# Tuning a helical minibinder against an S1 motif protein

The binder covers a mixed surface on an S1 motif domain-containing protein from Hymenobacter. Loops near the target's N-terminus offer hydrophobic side chains and exposed backbone, and beside them an aromatic patch runs into strands and a loop bearing polar and charged groups.

Target sequence: MNGWRIIPNPPFADGLFSEQQTAAWELLKLHLPAGNVLTGKVYIQAEFGVFYDAGLGFPVLINVTEFGNPEGGMLFPDDYPALGSTISGKVWGFDETNRQIRVGRLPDFRVTYRLYTAEEGGRKTPAY

Starting binder, 64 residues: MTIEEVIKEFADFGKENEVKPEQVYMLIRNSHQYTKNPELKAILKEIMEMYEKDPEKVLKLLAQ

The two are predicted to dock like this:
Amino acid sequence: MNGWRIIPNPPFADGLFSEQQTAAWELLKLHLPAGNVLTGKVYIQAEFGVFYDAGLGFPVLINVTEFGNPEGGMLFPDDYPALGSTISGKVWGFDETNRQIRVGRLPDFRVTYRLYTAEEGGRKTPAY
Amino acid sequence: MTIEEVIKEFADFGKENEVKPEQVYMLIRNSHQYTKNPELKAILKEIMEMYEKDPEKVLKLLAQ
């Protein structure tokens, strides 16, 4: 786990699977439709993305493909959203096994990516 | 790398940061889902298979 970072005293340290948390998870899924925007502070940076706390009692995970450059070049961790920074994402689903809210990029939040061109590799590729 | 080394890295992360073994195991599952390192992915799958057979054994290893 080279370079994973976490804030001191992270949220959710007591776990996610008590009886109260089970009931809260089921209610959250009923009341949080896909497309809602969740905003919160980053508390873990991992190579696959960041976790943030939106105040809903469960982790929010945004994968690096949702904020990263499609061509690659996102250097972990320095190019990732910083610990303690505020980030937003649009709900697309729920991970039942881990009780994590899954979010994707917003339009005004999207990482701009470039189409690969032959000048970078000495050949041209079709734009799609 | 070995399964024992990977378990130790996750256990050390949990211990250093006061993350309970159950939460560390969820990070193992997330790592398996997303890693592009095929050797690591295979090791994480083995840890997950161990957990399916004996969750308390894996949580005990992550608590050390």
């Amino acid at each position: 786990m080279n370079g994973w970072r976490i804030i001191p005293n992270p949220p959710f340290a007591d776990g996610l699977f008590s009886e109260q948390q089970t009931a809260a998870w089921e209610l959250l899924k009923l009341h949080l439709p896909a497309g809602n925007v969740l905003t919160g502070k980053v508390y873990i940076q991992a190579e696959f993305g960041v976790f943030y706390d939106a105040g809903l009692g469960f982790p929010v995970l945004i994968n690096v493909t949702e904020f990263g450059n499609p061509e690659g070049g996102m250097l972990f961790p320095d190019d990732y959203p910083a610990l303690g920074s505020t980030i937003s994402g649009k709900v697309w689903g729920f991970d039942e096994t881990n009780r994590q809210i899954r979010v994707g990029r917003l339009p005004d939040f999207r990482v701009t990516y470039r189409l690969y061109t032959a000048e970078e590799g000495g050949r041209k590729t079709p734009a799609y | 790398m070995t399964i024992e080394e990977v378990i130790k890295e996750f256990a050390d992360f949990g211990k250093e940061n006061e993350v309970k073994p159950e939460q560390v195991y969820m990070l193992i599952r997330n790592s398996h889902q997303y890693t592009k390192n095929p050797e690591l992915k295979a090791i994480l799958k083995e840890i997950m298979e161990m957990y399916e057979k004996d969750p308390e054994k894996v949580l005990k290893l992550l608590a050390q």

Every structure and binding verdict here comes from computation rather than experiment.

At the start, the binder's first helix lies against target Met1, Trp4 and Ile6, while its second helix crosses target Phe48 and Phe51 and reaches Asn98, Gln100 and Arg102. Each candidate makes substitutions in the running best binder and is compared with it.

## Candidate 1

Helix 2 takes serine 31 to methionine and tyrosine 34 to phenylalanine. Ser31 only grazes target Trp4 and Phe48; Tyr34 rests on target Phe48, Leu61 and Asn63 and hydrogen-bonds to Arg102. The pair — predicted call: far better.

Met31 now presses against both aromatic rings, and Phe34 keeps the tyrosine's neighbours, trading the hydrogen bond for packing. Binder Val19 gains contact with target Ile6, and binder Gln33 bonds to target Asp95. Greater hydrophobic burial is a plausible cause, though neither substitution is isolated. Both carry forward.

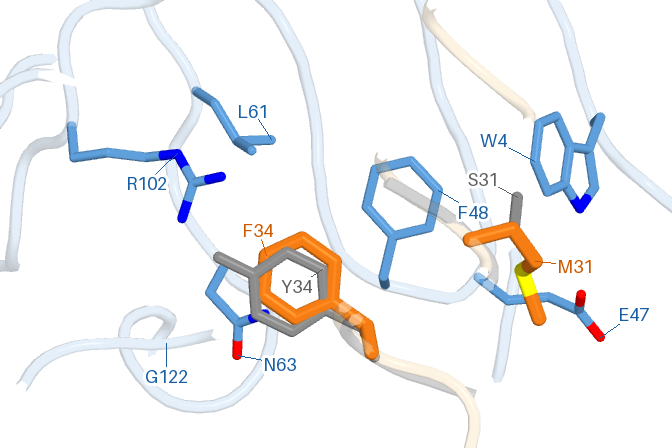
Serine 31 to methionine and tyrosine 34 to phenylalanine, with old side chains gray, new ones orange, and target residues including Trp4, Phe48 and Arg102 blue. These views use one predicted model apiece and draw its polar contacts as dashes; some don't hold up in repeat predictions, and the text doesn't count them.

## Candidate 2

Glutamine 33 to histidine accompanies phenylalanine 34 to tyrosine. Gln33 bonds to target Asp95, and Phe34 covers the patch around target Leu61. As for this pair, the binder is predicted to end up binding far worse.

No reliable pose emerges. Tyrosine is accommodated in the starting design, which casts suspicion on histidine without proving it responsible.

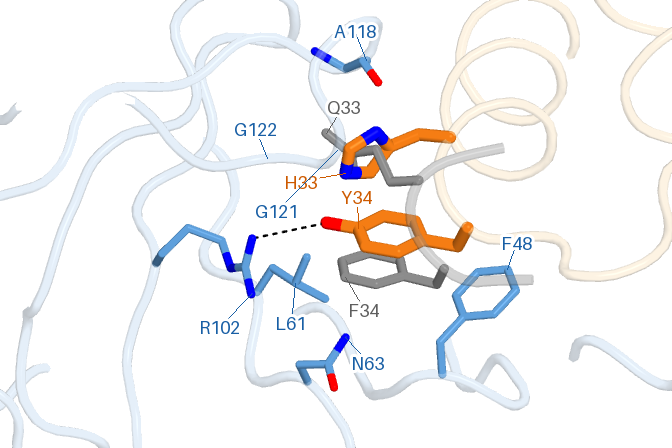
Glutamine 33 to histidine and phenylalanine 34 to tyrosine, near target Phe48, Leu61 and Arg102.

## Candidate 3

Asparagine 30 to glutamine lengthens a helix 2 residue that touches target Phe48 and hydrogen-bonds to Gln100. Computed affinity turns out much lower.

The binder cannot be placed with confidence. Since the amide is retained, the extra methylene probably spoils a close fit.

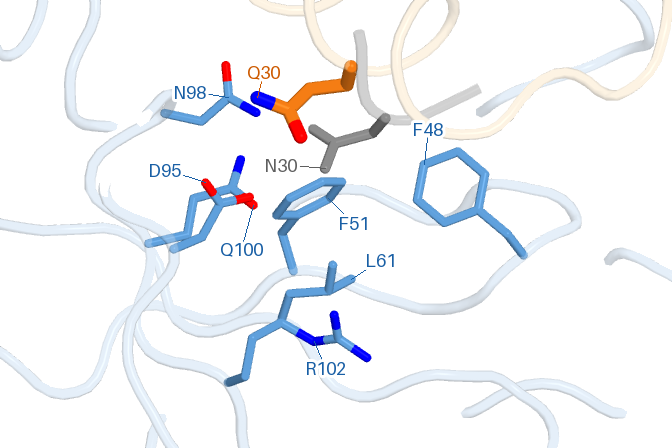
Asparagine 30 to glutamine, near target Phe48, Asn98 and Gln100.

## Candidate 4

Asparagine 17 to isoleucine, in helix 1, joins arginine 29 to serine, in helix 2. Asn17 contacts target Ile6; Arg29 lies along target Thr97 and Asn98. Modelled outcome: a greatly destabilized complex.

Ile17 keeps its contact and Ser29 bonds to target Asn98, but binder Leu27 and Met31 lose target Phe51 and Phe48, respectively. Lost packing may outweigh the new bond.

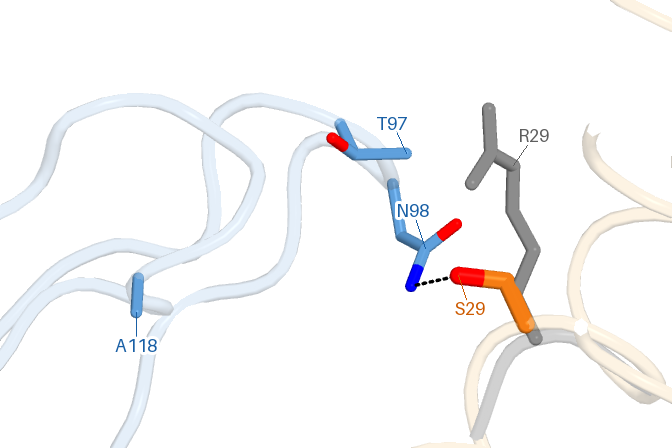
Arginine 29 to serine, near target Thr97 and Asn98.

## Candidate 5

Lysine 20 to threonine alters the loop between the first two helices, where Lys20 forms a salt bridge with target Asp14. With threonine introduced, the expected verdict for binding is impairment.

Thr20 bonds to the backbone of target Ala13, apparently a poor exchange for the charge pair.

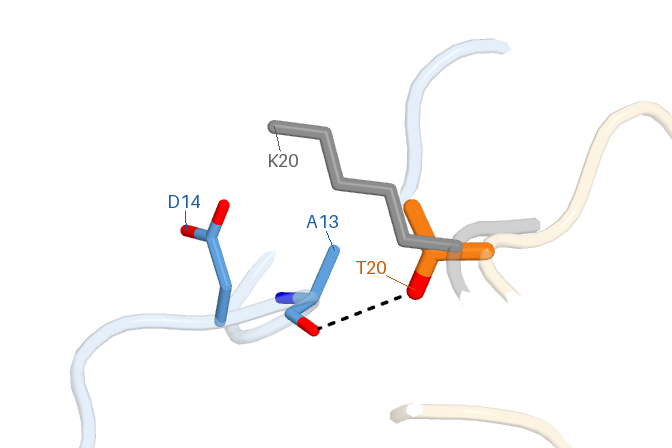
Lysine 20 to threonine, near target Ala13 and Asp14.

## Candidate 6

Phenylalanine 13 to isoleucine comes with arginine 29 to aspartate. Phe13, in helix 1, spans target Met1, Trp4 and Ile6; Arg29 meets target Thr97 and Asn98. The pair — computed call: far worse.

Ile13 reaches only target Trp4. Asp29 bonds to target Asn98 but brings negative charge near Asp95. Reduced coverage and repulsion could both contribute.

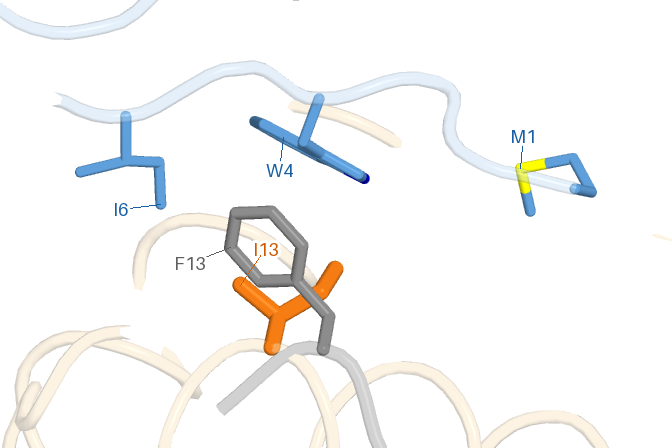
Phenylalanine 13 to isoleucine, near target Met1, Trp4 and Ile6.

## Candidate 7

Asparagine 17 to glutamine extends the side chain resting on target Ile6. The modelled binder ends up binding far worse.

There is no dependable pose, so contacts cannot explain why so modest a change costs so much.

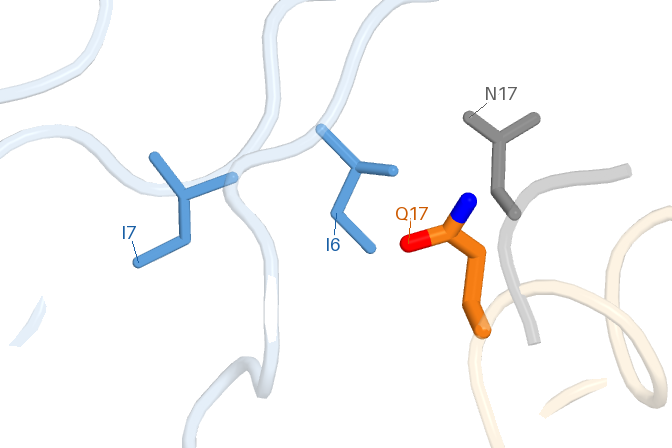
Asparagine 17 to glutamine, near target Ile6 and Ile7.

## Candidate 8

Leucine 27 to methionine is paired with lysine 45 to arginine. Leu27, in helix 2, bridges target Trp4 and Phe51; Lys45, in helix 3, has no lasting target contact. Predicted affinity turns out much lower.

Met27 keeps target Trp4 but misses Phe51, and Arg45 stays off the interface. Losing leucine's branched shape is the likelier cause, though it is not tested alone.

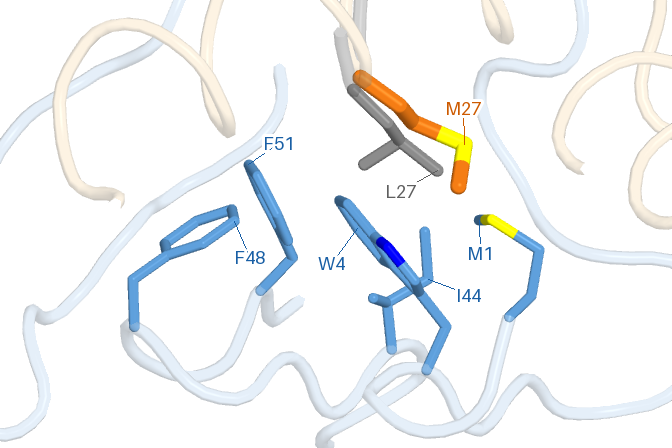
Leucine 27 to methionine, near target Trp4, Phe48 and Phe51.

## Candidate 9

Glutamine 33 to proline and phenylalanine 34 to glutamine replace the partner of target Asp95 and the ring over target Phe48 and Leu61. Computed outcome: severe destabilization of the complex.

The binder's placement becomes uncertain. Proline may disrupt helix 2, and a polar amide probably covers the hydrophobic patch poorly.

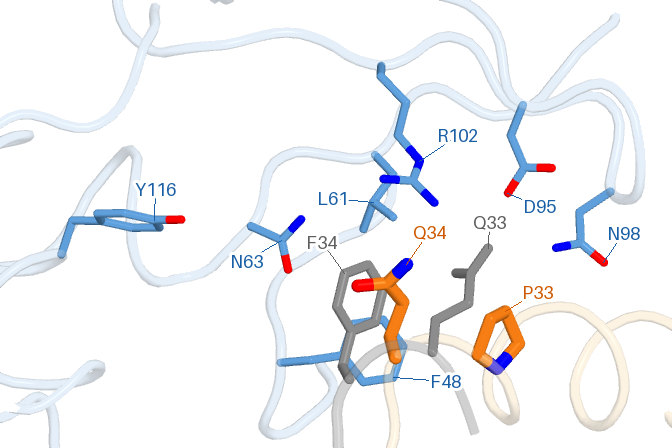
Glutamine 33 to proline and phenylalanine 34 to glutamine, near target Phe48, Leu61 and Asp95.

## Candidate 10

Phenylalanine 13 to arginine replaces the ring against target Met1, Trp4 and Ile6. If it is introduced, the predicted verdict is major impairment.

Arg13 touches target Trp4 and bonds to its backbone, but loses the other two neighbours. Binder Phe10 also releases target Met1. As with isoleucine, the replacement seems unable to match phenylalanine's broad nonpolar face.

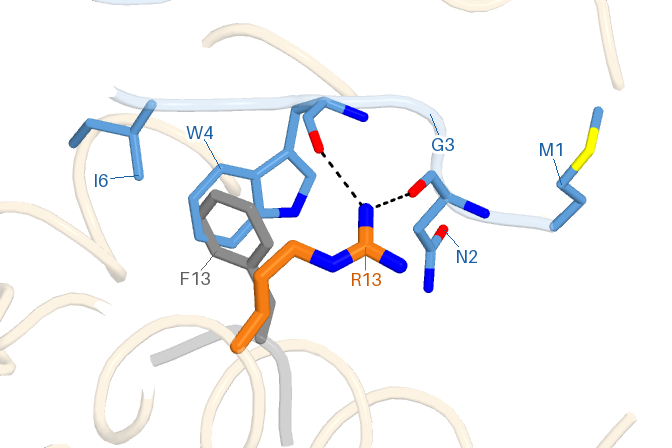
Phenylalanine 13 to arginine, near target Met1, Trp4 and Ile6.

## Candidate 11

Arginine 29 to tyrosine changes the residue lying along target Thr97 and Asn98. Tyrosine — predicted call: worse.

Tyr29 keeps both contacts, but binder Gln33 loses its bond to target Asp95. A positive charge may suit this spot near the acidic residue.

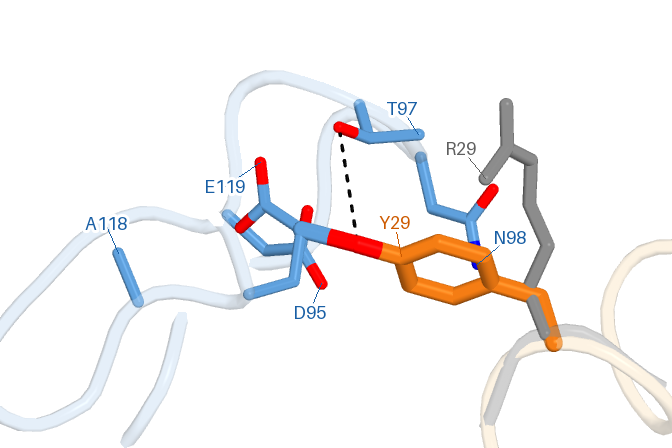
Arginine 29 to tyrosine, near target Asp95, Thr97 and Asn98.

## Candidate 12

Asparagine 17 to threonine again alters the contact with target Ile6. Here the binder is expected to end up binding far worse.

Thr17 retains that contact, while the distant bond from binder Gln33 to target Asp95 disappears. These changes do not readily explain so large a loss.

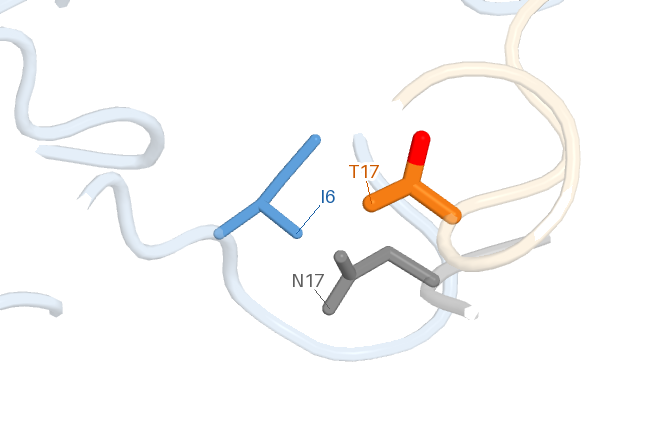
Asparagine 17 to threonine, beside target Ile6.

## Candidate 13

Glutamine 23 to phenylalanine falls early in helix 2, where Gln23 only brushes target Pro10 through Ala13, Tyr43 and Ile44. Modelled affinity turns out higher.

Phe23 settles against target Ile6, Phe12, Ala13 and Ile44, and binder Val19 moves from target Ile6 to Pro10. This largely nonpolar site seems to prefer a nonpolar side chain. The substitution joins the running best.

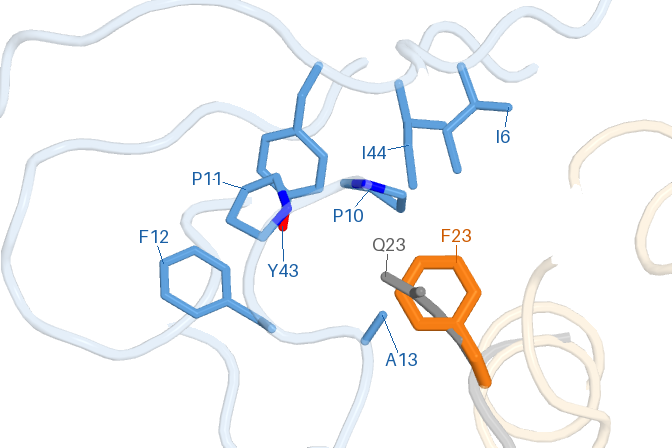
Glutamine 23 to phenylalanine, near target Ile6, Phe12, Ala13 and Ile44.

## Candidate 14

Leucine 27 to isoleucine accompanies asparagine 30 to glutamine. Leu27 touches target Trp4 and Phe51; Asn30 engages target Phe48 and Gln100. Predicted outcome: a much less stable complex.

Ile27 holds only target Trp4. Gln30 keeps the hydrogen bond but swaps target Phe48 for Trp4 and Phe51, while binder Met26 and Arg29 lose target Asn98. Helix 2 appears to sit less snugly.

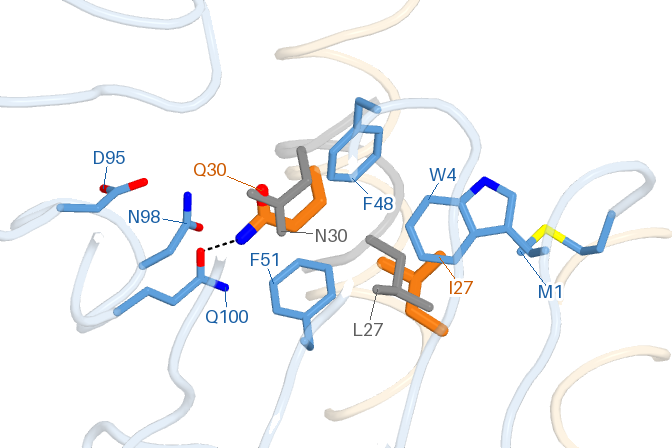
Leucine 27 to isoleucine and asparagine 30 to glutamine, near target Trp4, Phe51 and Gln100.

## Candidate 15

Asparagine 30 to glutamine now comes alone, changing the partner of target Phe48 and Gln100 in a binder carrying Phe23. Once it is introduced, the computed verdict is severe impairment.

Gln30 still bonds to target Gln100 but leans on Phe51, which binder Leu27 loses. Packing against target Asn98 also goes. The longer side chain probably displaces its neighbours.

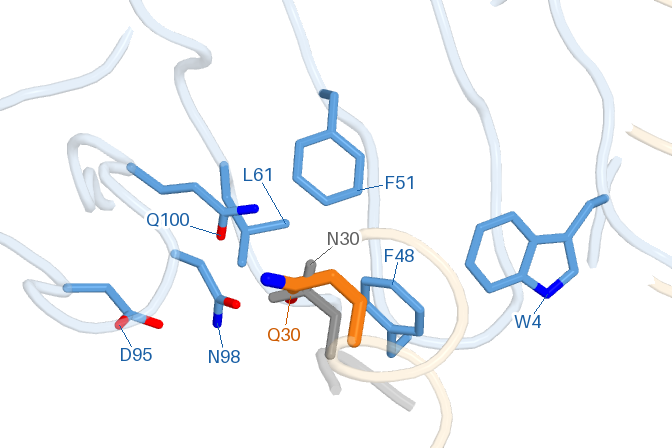
Asparagine 30 to glutamine, near target Phe48, Phe51 and Gln100.

## Candidate 16

Valine 19 to leucine enlarges a loop residue touching target Pro10. Leucine — modelled call: worse.

Leu19 adds target Ile6, but binder Phe23 loses it, binder Leu27 loses target Phe51, and the salt bridge to target Asp14 breaks. The extra bulk may crowd the loop.

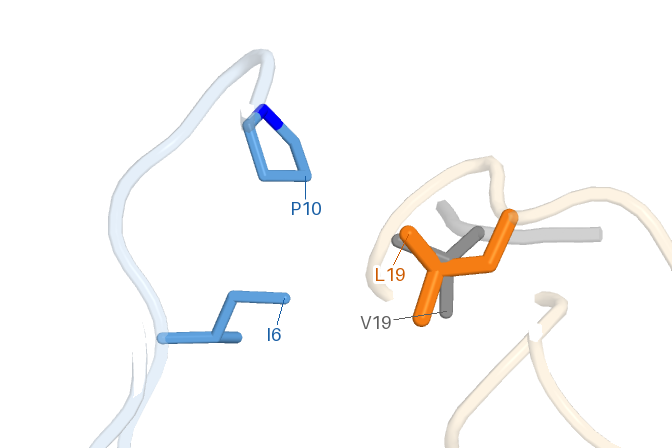
Valine 19 to leucine, near target Ile6 and Pro10.

## Candidate 17

Valine 19 to leucine is combined with leucine 27 to isoleucine. Val19 meets target Pro10, and Leu27 spans target Trp4 and Phe51. As for the combination, predicted binding ends up far worse.

Leu19 again adds target Ile6, Ile27 misses target Phe51, and binder Met26 and Arg29 lose target Asn98. The drop exceeds that for Leu19 alone, suggesting that branching close to the backbone fits position 27 poorly.

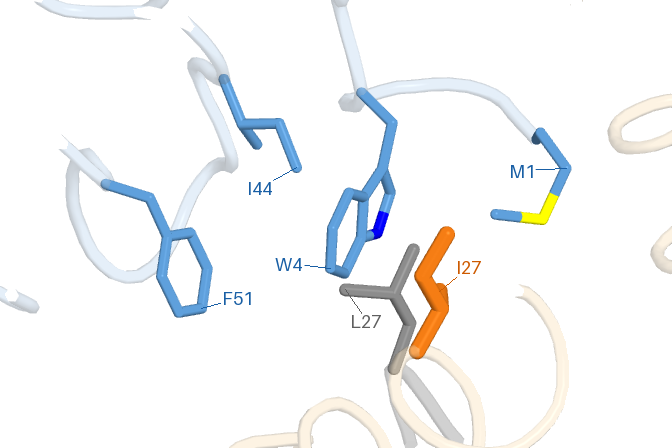
Leucine 27 to isoleucine, near target Trp4 and Phe51.

## Candidate 18

Methionine 26 to phenylalanine joins asparagine 30 to glutamine, a helical turn away. Met26 contacts target Phe17 and Asn98; Asn30 contacts target Phe48 and Gln100. Expected affinity turns out far lower.

The binder shifts, with Phe26 on target Leu16, Phe51 and Pro59. Gln30 touches target Phe48 and Phe51 without its hydrogen bond, and binder Arg29 loses both partners. Glutamine alone is already costly, so phenylalanine's share is unclear.

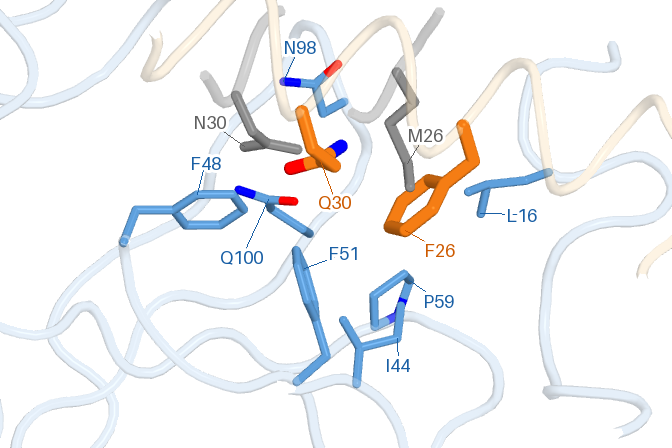
Methionine 26 to phenylalanine and asparagine 30 to glutamine, near target Leu16, Phe48 and Phe51.

## Candidate 19

Phenylalanine 23 to alanine comes with glutamine 33 to arginine. Phe23 touches target Ile6, Phe12, Ala13 and Ile44; Gln33 bonds to target Asp95 and the Ala118 backbone. Predicted outcome: a more stable complex.

Ala23 sits against target Ala13 and Asp14, binder Lys20 gains a backbone-to-backbone bond with target Ala13, and binder Met26 reaches target Leu16. Alanine may let the loops draw closer. However, binder Arg33 approaches target Arg102 and binder Glu22 approaches target Asp14, both like-charge pairs. The contacts explain the gain only partly, and neither substitution earns sole credit. Both are kept.

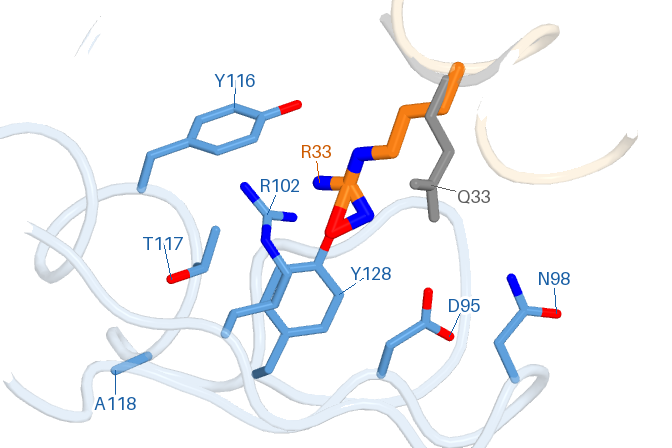
Glutamine 33 to arginine, near target Asp95, Arg102 and Ala118.

## The resulting design

Candidate 19 is the overall best, predicted to bind far better than the start, with a confidently modelled interface. Its differences from the start are Ala23, Met31, Arg33 and Phe34.

Final binder: MTIEEVIKEFADFGKENEVKPEAVYMLIRNMHRFTKNPELKAILKEIMEMYEKDPEKVLKLLAQ

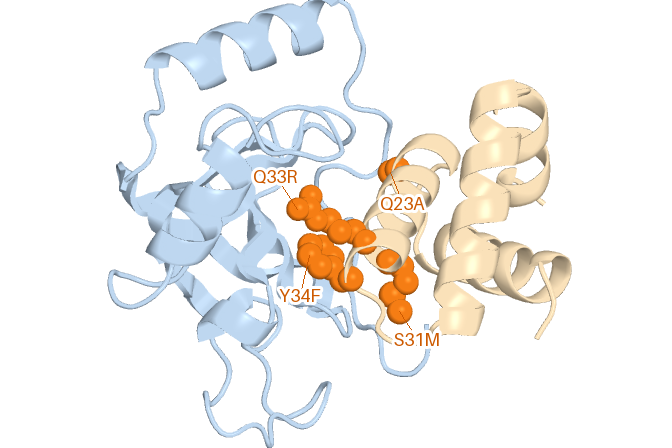
The final complex, with the target pale blue, the binder pale orange and side chains that differ from the start as orange spheres.

## What this target wants

The predictions favor closely fitted hydrophobic coverage: binder Phe13 over target Met1, Trp4 and Ile6, binder Leu27 between target Trp4 and Phe51, and the binder pair Met31 and Phe34 around target Phe48.

Among polar binder positions, they favor a short asparagine at 30 for target Gln100, lysine at 20 for target Asp14, and arginine at 29 along target Thr97 and Asn98. Asparagine is also preferred at 17, for unclear reasons. Position 19 does better with valine than leucine, and position 23 accepts nonpolar residues, either phenylalanine or, alongside Arg33, alanine.

They argue against lengthening binder residue 30, removing the ring at 13, reshaping the leucine at 27 or giving up the positive charges at 20 and 29. On this surface, a new contact seldom pays when it displaces the packing around it.